Q: What are the two sequences here, the target's and the starting antibody's?

A: The target is a type IV restriction endonuclease Mrr domain-containing protein, and the sequence may cover one domain of it. The binder is an antibody Fv, one heavy and one light variable domain.
Target sequence: MANANSENRRVGRKFQELVQMILKEKYNTYFEQEAAIPIGRPPKDHKFDLANTDRSIVAECKCYKWTESENVPSAKLMGLNEAVFYFGFLPDGTKKILCMKKAVSPGKSETLAEYYVRVYGHLLRDISVFEISDEGTIKVIRSGAAE
Starting antibody: VH: QVQLQESGPGLVKPSETLSLTCTVSGGSVSSSSYYWGWIRQPPGKGLEWIGSIKGGRFIDYNPSLKSRVTISVDTSKNQFSLKMNSMTAADTAVYYCARMTNYEDDDGTFYLSRSIDYWGQGTLVTVSS VL: QSALTQPPSVSGAPGQRVAISCTGSSAKDGIYLGIHWYQQLPRTAPKLLIYGDGSRPSGVPDRFSGSQSGTSASLVITGLQPEDEADYFCQSLDVSVNASVFGTGTKVTVL

Predicted complex (target, then binder):
Amino acid sequence: MANANSENRRVGRKFQELVQMILKEKYNTYFEQEAAIPIGRPPKDHKFDLANTDRSIVAECKCYKWTESENVPSAKLMGLNEAVFYFGFLPDGTKKILCMKKAVSPGKSETLAEYYVRVYGHLLRDISVFEISDEGTIKVIRSGAAE
Amino acid sequence: QVQLQESGPGLVKPSETLSLTCTVSGGSVSSSSYYWGWIRQPPGKGLEWIGSIKGGRFIDYNPSLKSRVTISVDTSKNQFSLKMNSMTAADTAVYYCARMTNYEDDDGTFYLSRSIDYWGQGTLVTVSS
Amino acid sequence: QSALTQPPSVSGAPGQRVAISCTGSSAKDGIYLGIHWYQQLPRTAPKLLIYGDGSRPSGVPDRFSGSQSGTSASLVITGLQPEDEADYFCQSLDVSVNASVFGTGTKVTVL
Repeated sequence: MANANSENRRVGRKFQELVQMILKEKYNTYFEQEAAIPIGRPPKDHKFDLANTDRSIVAECKCYKWTESENVPSAKLMGLNEAVFYFGFLPDGTKKILCMKKAVSPGKSETLAEYYVRVYGHLLRDISVFEISDEGTIKVIRSGAAE
Repeated sequence: QVQLQESGPGLVKPSETLSLTCTVSGGSVSSSSYYWGWIRQPPGKGLEWIGSIKGGRFIDYNPSLKSRVTISVDTSKNQFSLKMNSMTAADTAVYYCARMTNYEDDDGTFYLSRSIDYWGQGTLVTVSS
Repeated sequence: QSALTQPPSVSGAPGQRVAISCTGSSAKDGIYLGIHWYQQLPRTAPKLLIYGDGSRPSGVPDRFSGSQSGTSASLVITGLQPEDEADYFCQSLDVSVNASVFGTGTKVTVL
């Protein structure tokens, strides 16, 4: 029987598959899962969740929720900042997308993605934040294009 | 308005290949915004998606039919086509061509729907000796 | 592989409300896409009735409505009319195999 970590990996993999299909439809290009891209000096491969063939578009998929106590999942959000750190080593002009699963809580007036952009958006520069629903929608929470 | 018209034989012998063409007017088969697809319906039964093509290059097939189906586009004639090999009596059906689409609302939210907003009138294909 | 299950038939008298369910069998805790609905009058091609978040194309009366919760969706017809006697199909996308799937179909009979 799957434990909590195995279940979390399964849920995350399914979310990544959905995002892969949605981005293919939106950008009319194929996306590779677990795409190895050499970054840094000297260059070493880092696996990003999704990238198209020419690596002009790179995305990270995060399937986080508010805590059971309806609080900010601070440790998980620091993992988002880690993804942002790695995005910073991609070539200029690369479209960088942080894809967050829509996460709501009854006591919150904003989604988790909206919270993240409100608190951390000033550090994201050219990174876009997309919110992905279970129904297959993209809501652009933050555009990384121009300013 | 987009219009879709199926053309092809109404009778196919067992083991032979079905070849159908859909002529599109009021739109372009090479558009990167739309899928152009084929659906079939055996008499008195339900609908079965066969496959679709987007932008002349992104092709998806029903897994149960994939081994014997080919969909292609002729941009010069603004047509897309279905070839289905090894026809049997079970393949007797009305065949529809169709346009499938996603949508984006006024606030920029993108919806992956792949709903069928235009259907051809359908053409009956009978598989019989 | 995925399937969308519908009741084979439903019936109602003119003016009544009928509901048609559409349930995905291949999705457990998975990612669901919007469920769309088509009306097929006798000996005609299907036409789109409800799409996306319950939107109606131009020309579809507001007595047709759709809703979805997870892998389950419902088409509701209020004020049932004799011309509503038709076959109704739901349709969605199976993300796992990138395949469009139709429901098993429901015949609506107006008594």
Residues are numbered sequentially along each chain shown, not by an antibody scheme. The structures and the binding outcomes alike are computed, not measured, so read every statement about binding as a prediction from models.

Q: Which part of the target does the antibody face?

A: It faces a patch built from three elements. A helix offers Lys14, Met21, Ile22, Lys24, Glu25 and Lys26, a loop follows with Asn28, Thr29 and Tyr30, and a strand runs from Gly136 to Lys139, just after Asp134 and Glu135. The patch therefore mixes greasy side chains with both charges. In the starting model, heavy Phe110 and Leu112 cover the greasy part, while heavy Tyr35, Lys54, Asn102 and Arg114 gather around the target's Glu25. The light chain touches the edges. Each mutant below is compared with the baseline, meaning the best design so far.

Q: Start with light N98D, in CDR-L3. What does the mutation do?

A: Predicted affinity is about the same, so the baseline stays. Asn98 packs on the target's Met21. Asp98 keeps that contact and adds a salt bridge with the target's Lys24. The opposite charges suit each other, but the extra pair brings no visible predicted gain, perhaps because it sits at the edge of the interface.

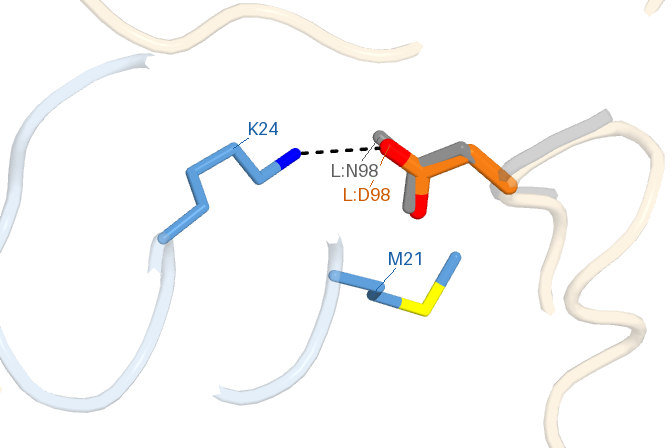
Light N98D, with the old side chain in gray, the new one in orange and the target's Met21 and Lys24 in blue. Only one of the repeated predictions is pictured each time, with dashes for its possible hydrogen bonds; the text goes by what most predictions agree on, which may be fewer bonds.

Q: What about light L93F, in the same loop?

A: This mutant ranks level with the baseline, which is kept. Leu93 makes only slight contact with the target's Met21, whereas the larger Phe93 packs against it. Light Asn98 loses its own packing on Met21 at the same time. One contact probably stands in for the other.

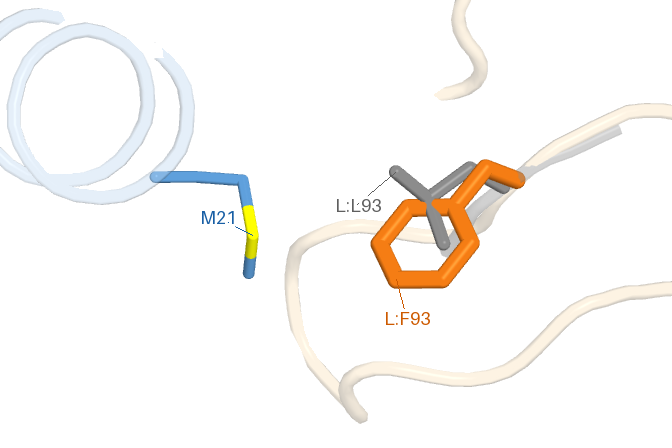
Light L93F beside the target's Met21.

Q: Now the heavy chain: F110L, in CDR-H3?

A: The mutant is predicted to bind far more weakly, and the mutation is dropped. Phe110 packs on the target's Ile22 and Ile138, and its backbone hydrogen-bonds with the backbone of Ile138. Leu110 keeps the backbone bond and the Ile138 contact but loses Ile22. Light Gly34 also loses its backbone bond with the target's Glu135. The likely reason is size: leucine is greasy too, but too small to cover both isoleucines.

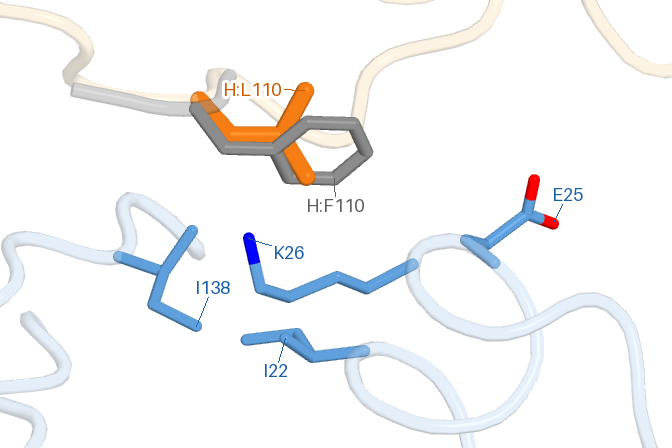
Heavy F110L near the target's Ile22, Glu25, Lys26 and Ile138.

Q: And heavy F58D, in CDR-H2?

A: There is no clear change in predicted affinity, and the baseline stands. Phe58 packs on the target's Asn28, Thr29 and Tyr30. Asp58 gives all that up for a salt bridge with the target's Lys24. Nearby, heavy Lys54 loses its hydrogen bonds to Asn28 and to the backbone of Glu25, while heavy Glu104 gains a salt bridge with Lys26. The new charge pairs plausibly offset the lost contacts.

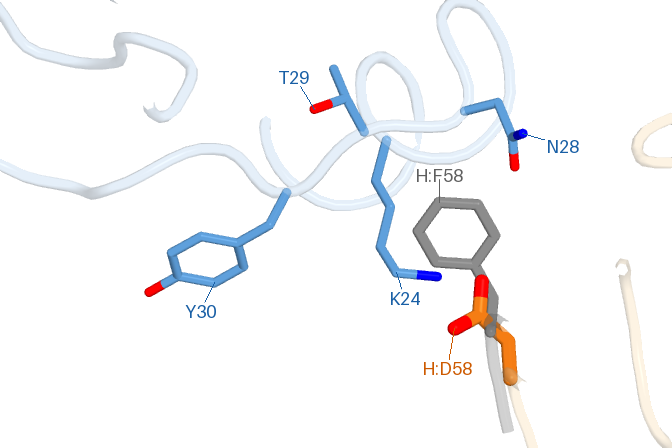
Heavy F58D near the target's Lys24, Asn28, Thr29 and Tyr30.

Q: Light G34A, in CDR-L1, adds a single methyl group. How does it fare?

A: It ranks about the same as the baseline, which carries on unchanged. Gly34 meets the target's Glu135 through a backbone-to-backbone hydrogen bond, and Ala34 makes the same bond. Since the backbone does the work, a small side chain probably matters little.

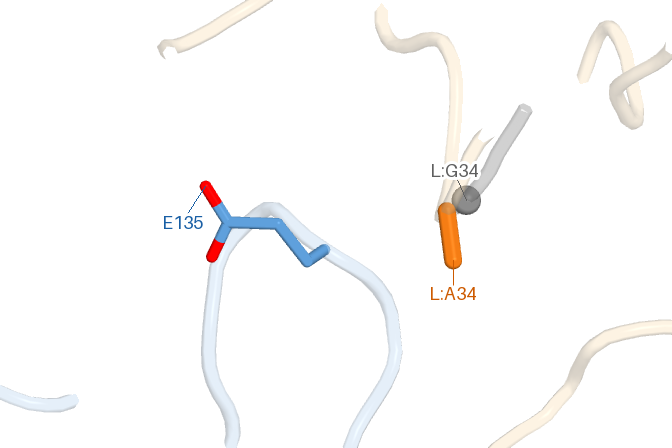
Light G34A beside the target's Glu135.

Q: Heavy L112R puts a positive charge in CDR-H3, close to the target's Glu25. Does it help?

A: No: a large predicted loss, so Leu112 stays. Leu112 packs on the target's Met21, Ile22 and Glu25, and its backbone bonds with that of Gly136. Arg112 does form a salt bridge with Glu25, but it loses Met21 and the Gly136 bond, and heavy Lys54 loses its own salt bridge with Glu25. The inference is that a charged side chain is a poor substitute for a greasy one here, especially where Glu25 already has positive partners.

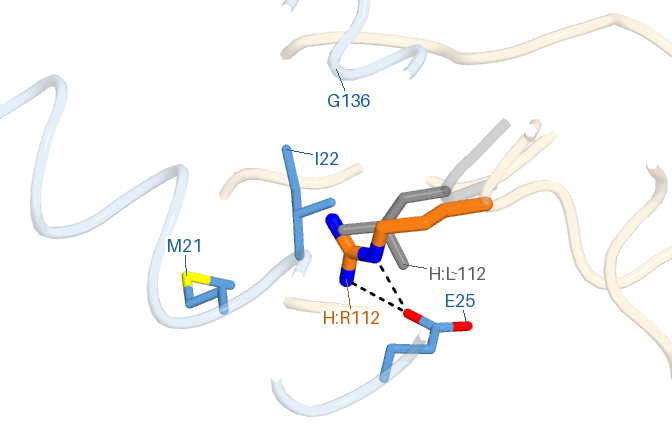
Heavy L112R near the target's Met21, Ile22, Glu25 and Gly136.

Q: Two mutations together in CDR-H1: heavy S32R and heavy Y35R?

A: The double mutant is predicted to bind about as well as the baseline, and it is not carried forward. Ser32 scarcely meets the target's Asn28, while Arg32 packs on it and hydrogen-bonds to it through its backbone. Tyr35 packs on and hydrogen-bonds to the target's Glu25. Arg35 keeps the packing and forms a salt bridge there, but it also lies near the like-charged Lys24. Attraction and repulsion may roughly cancel.

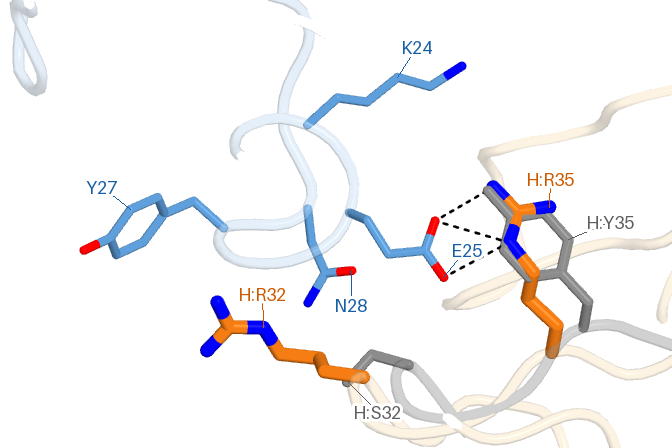
Heavy S32R and Y35R near the target's Lys24, Glu25, Tyr27 and Asn28.

Q: Another pair: heavy F110D with light V95A, the latter in CDR-L3?

A: This mutant ranks worse, and neither mutation is kept. Asp110 retains the backbone bond with the target's Ile138 and gains a salt bridge with Lys26, but it no longer packs on Ile22 or Ile138. Light Val95 packs on the target's Leu18 and Met21, and Ala95 holds only Met21. Heavy Leu112 also loses Met21 and its bond with Gly136. Losing greasy surface on both chains probably outweighs the new charge pair, though the two mutations cannot be separated here.

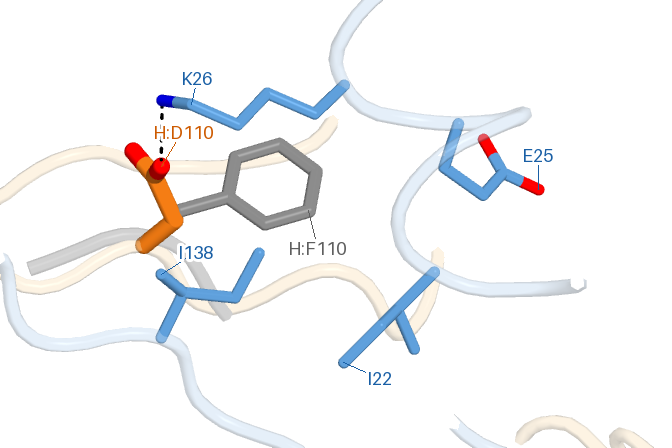
Heavy F110D near the target's Ile22, Glu25, Lys26 and Ile138.

Q: Heavy T109I, in CDR-H3, together with light I31Q, in CDR-L1?

A: Predicted affinity is higher, and the double mutant becomes the baseline. Thr109 only grazes the target's strand, while Ile109 packs on Thr137 and Lys139. Light Ile31 packs on the target's Lys14, a contact that Gln31 nearly loses. A larger greasy side chain on the strand is a plausible source of the gain, but no mutant tests either mutation alone, so the credit stays with the pair.

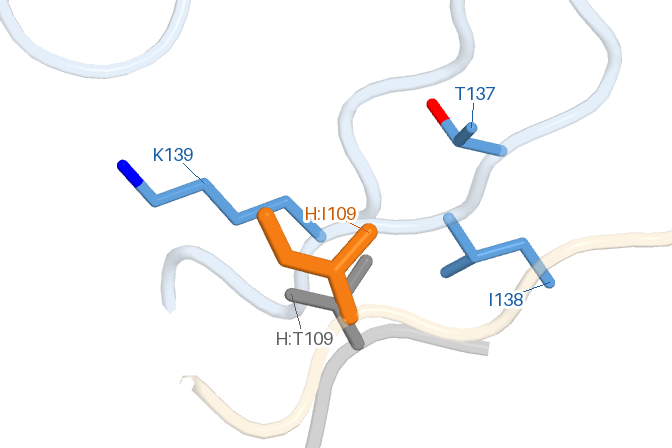
Heavy T109I near the target's Thr137, Ile138 and Lys139.

Q: On that baseline, heavy D60Y, in CDR-H2, is combined with light N98D. What happens?

A: The pair gives a predicted gain and becomes the new baseline. Asp60 holds the target's Lys24 by a salt bridge. Tyr60 packs on Lys24 instead and hydrogen-bonds to Glu25, while heavy Asn102 loses its bond to Glu25. Light Asp98 packs on Met21, as Asn98 does. Because N98D alone makes no clear difference on the starting design, Tyr60 is the likelier contributor, perhaps by serving two target residues at once. D60Y is never tested alone, so this remains an inference.

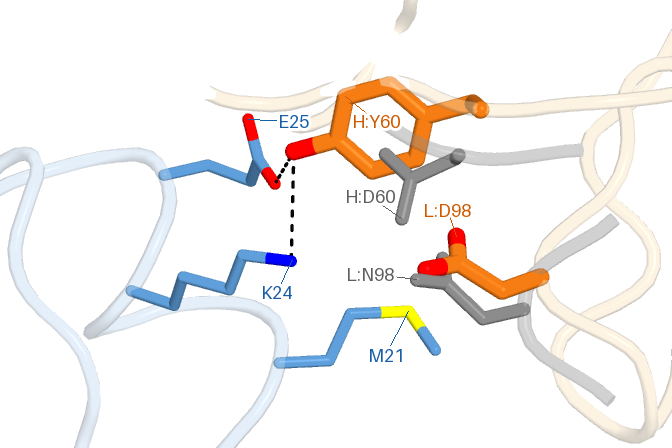
Heavy D60Y and light N98D near the target's Met21, Lys24 and Glu25.

Q: Heavy F58A with light L93V?

A: The mutant ranks about even with the baseline, which remains in place. Phe58 now packs on the target's Lys24, Asn28 and Tyr30, and Ala58 has no steady contact with the target. Light Val93 grazes Met21 much as Leu93 does. So much lost packing with no clear penalty suggests that the Phe58 contacts contribute little, though a second mutation is present.

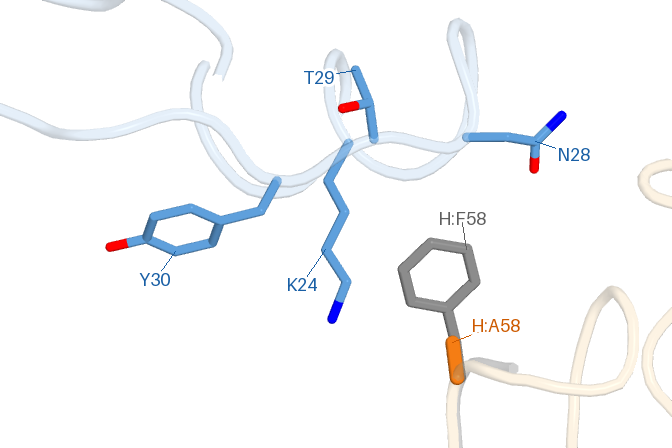
Heavy F58A near the target's Lys24, Asn28, Thr29 and Tyr30.

Q: Heavy S32T, in CDR-H1?

A: Predicted affinity holds steady, and Ser32 is retained. In this baseline the backbone of Ser32 hydrogen-bonds to the target's Asn28. Thr32 loses that bond and makes only light contact. The bond is probably worth little to the predicted binding.

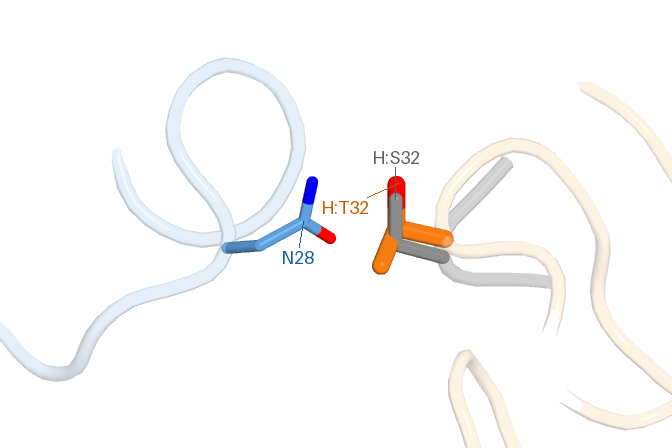
Heavy S32T beside the target's Asn28.

Q: Heavy F110V with light G34S?

A: The pair ranks far worse, and the baseline is unchanged. Phe110 packs on the target's Ile22, Lys26 and Ile138. Val110 keeps Ile138 and the backbone bond but loses the other two. Light residue 34 makes only marginal contact with Glu135 before and after. The smaller side chain at 110 is the likelier cause, in line with the result for leucine there, though the two mutations come together.

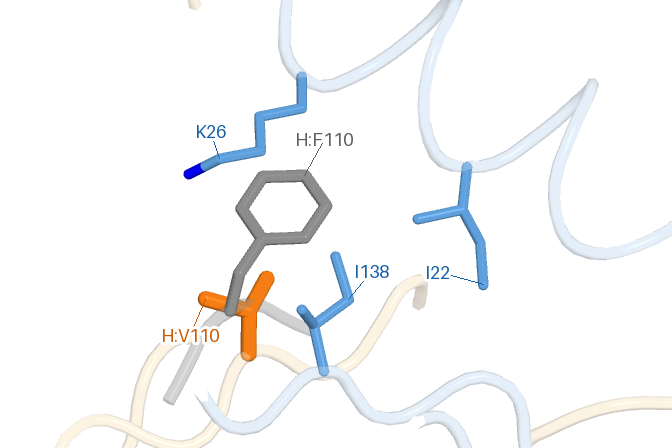
Heavy F110V near the target's Ile22, Lys26 and Ile138.

Q: Heavy F58K, in CDR-H2?

A: It is predicted to bind far more weakly, so Phe58 stays. Lys58 has no steady contact with the target, and two hydrogen bonds to Asn28 disappear, from the backbone of heavy Ser32 and the side chain of heavy Lys54. Losing the aromatic ring cannot be the whole story, since aspartate and alanine cost nothing clear at this position. A positive charge near the target's Lys24 is the more likely problem.

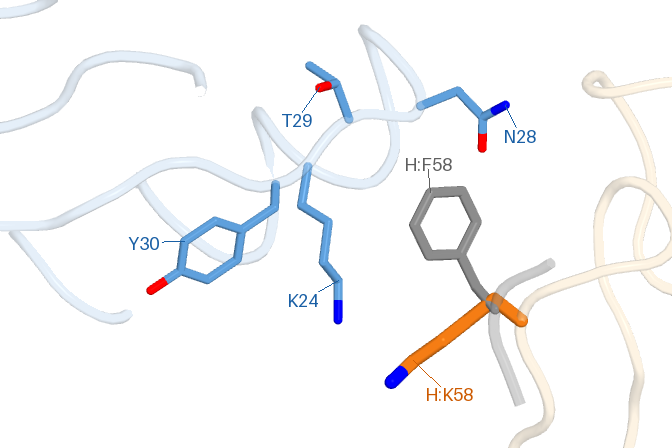
Heavy F58K near the target's Lys24, Asn28, Thr29 and Tyr30.

Q: Heavy Y111H, in CDR-H3?

A: The mutant ranks better and becomes the baseline. This is a single mutation, so the predicted gain belongs to it. The contacts do not explain it: Tyr111 packs on the target's Thr137, and His111 does the same.

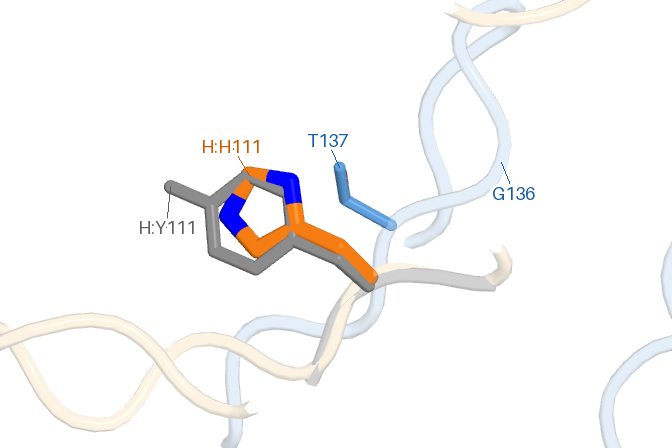
Heavy Y111H near the target's Gly136 and Thr137.

Q: Heavy R114D, at the far end of CDR-H3?

A: This brings a predicted loss, and Arg114 is kept. Arg114 forms a salt bridge with the target's Glu25, and Asp114 has no steady contact. Aspartate carries the same charge as Glu25, so an attraction is lost and some repulsion may replace it.

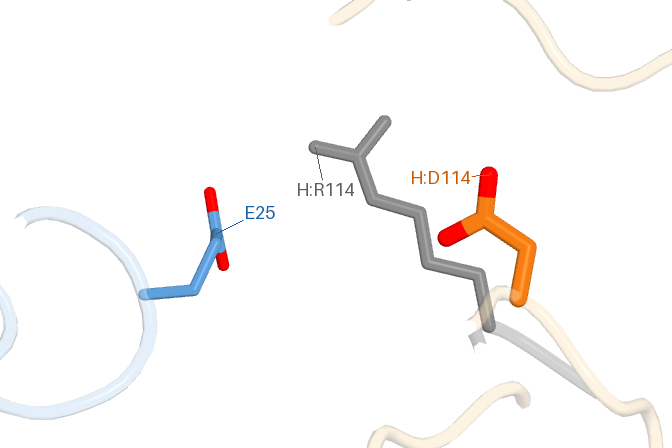
Heavy R114D beside the target's Glu25.

Q: Heavy L112H with light L93I?

A: Predicted affinity is much lower, and the baseline holds. His112 packs on the target's Ile22 and Ile138 and hydrogen-bonds to Glu25, but it loses Met21 and the backbone bond with Gly136. Light Ile93 grazes Met21 just as Leu93 does. As with arginine at 112, a polar side chain gains a link to Glu25 and gives up greasy contact with Met21, which probably costs more.

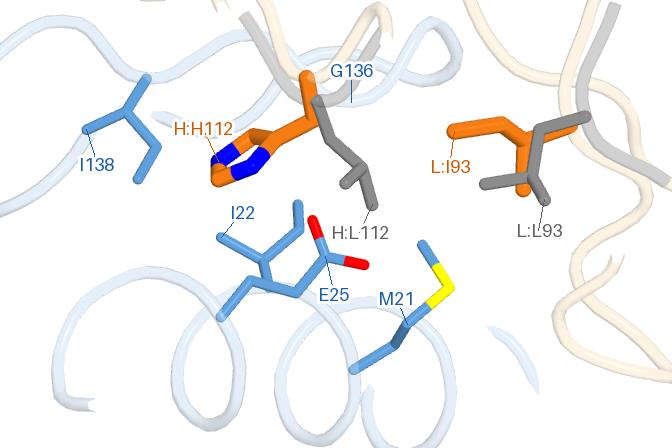
Heavy L112H and light L93I near the target's Met21, Ile22, Glu25, Gly136 and Ile138.

Q: Which design ends up best?

A: The Y111H mutant, which carries heavy D60Y, T109I and Y111H with light I31Q and N98D. It ranks far better than the starting antibody, and its modelled interface is confident. Whether it binds in reality is unknown.
Best design: VH: QVQLQESGPGLVKPSETLSLTCTVSGGSVSSSSYYWGWIRQPPGKGLEWIGSIKGGRFIYYNPSLKSRVTISVDTSKNQFSLKMNSMTAADTAVYYCARMTNYEDDDGIFHLSRSIDYWGQGTLVTVSS VL: QSALTQPPSVSGAPGQRVAISCTGSSAKDGQYLGIHWYQQLPRTAPKLLIYGDGSRPSGVPDRFSGSQSGTSASLVITGLQPEDEADYFCQSLDVSVDASVFGTGTKVTVL

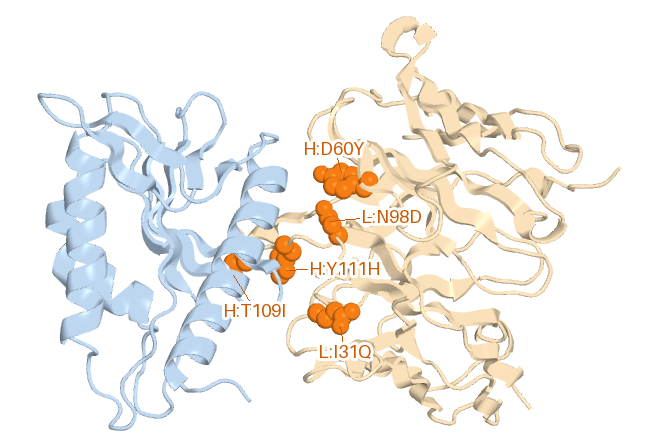
The whole final complex, target in pale blue and binder in pale orange, with the side chains that differ from the start as orange spheres.

Q: What does this target want from a binder?

A: The predictions favor a greasy center on the heavy chain. Position 110 wants phenylalanine, which reaches the target's Ile22 and Ile138; leucine alone is far worse, and valine and aspartate also lose, each alongside a second mutation. Position 112 wants leucine against Met21 and Ile22, since arginine, and histidine in a pair, both rank far worse despite new links to Glu25.

Around that center, charge should match. Arginine at heavy 114 suits the target's Glu25, and aspartate there does not. Heavy 58 tolerates aspartate and, in a pair, alanine, but lysine near the target's Lys24 is best avoided.

Other positions offer room for improvement. Histidine at heavy 111 is favored for reasons the contacts leave open. Isoleucine at heavy 109 and tyrosine at heavy 60 look useful, but each arrives with a light-chain partner, so their separate worth is unproven. Heavy 32 and light 34, 93 and 98 seem forgiving of the single changes tried, so they are less likely places to find large gains. The broad lesson is to protect the greasy contacts first, and not to trade them for one more polar link to Glu25.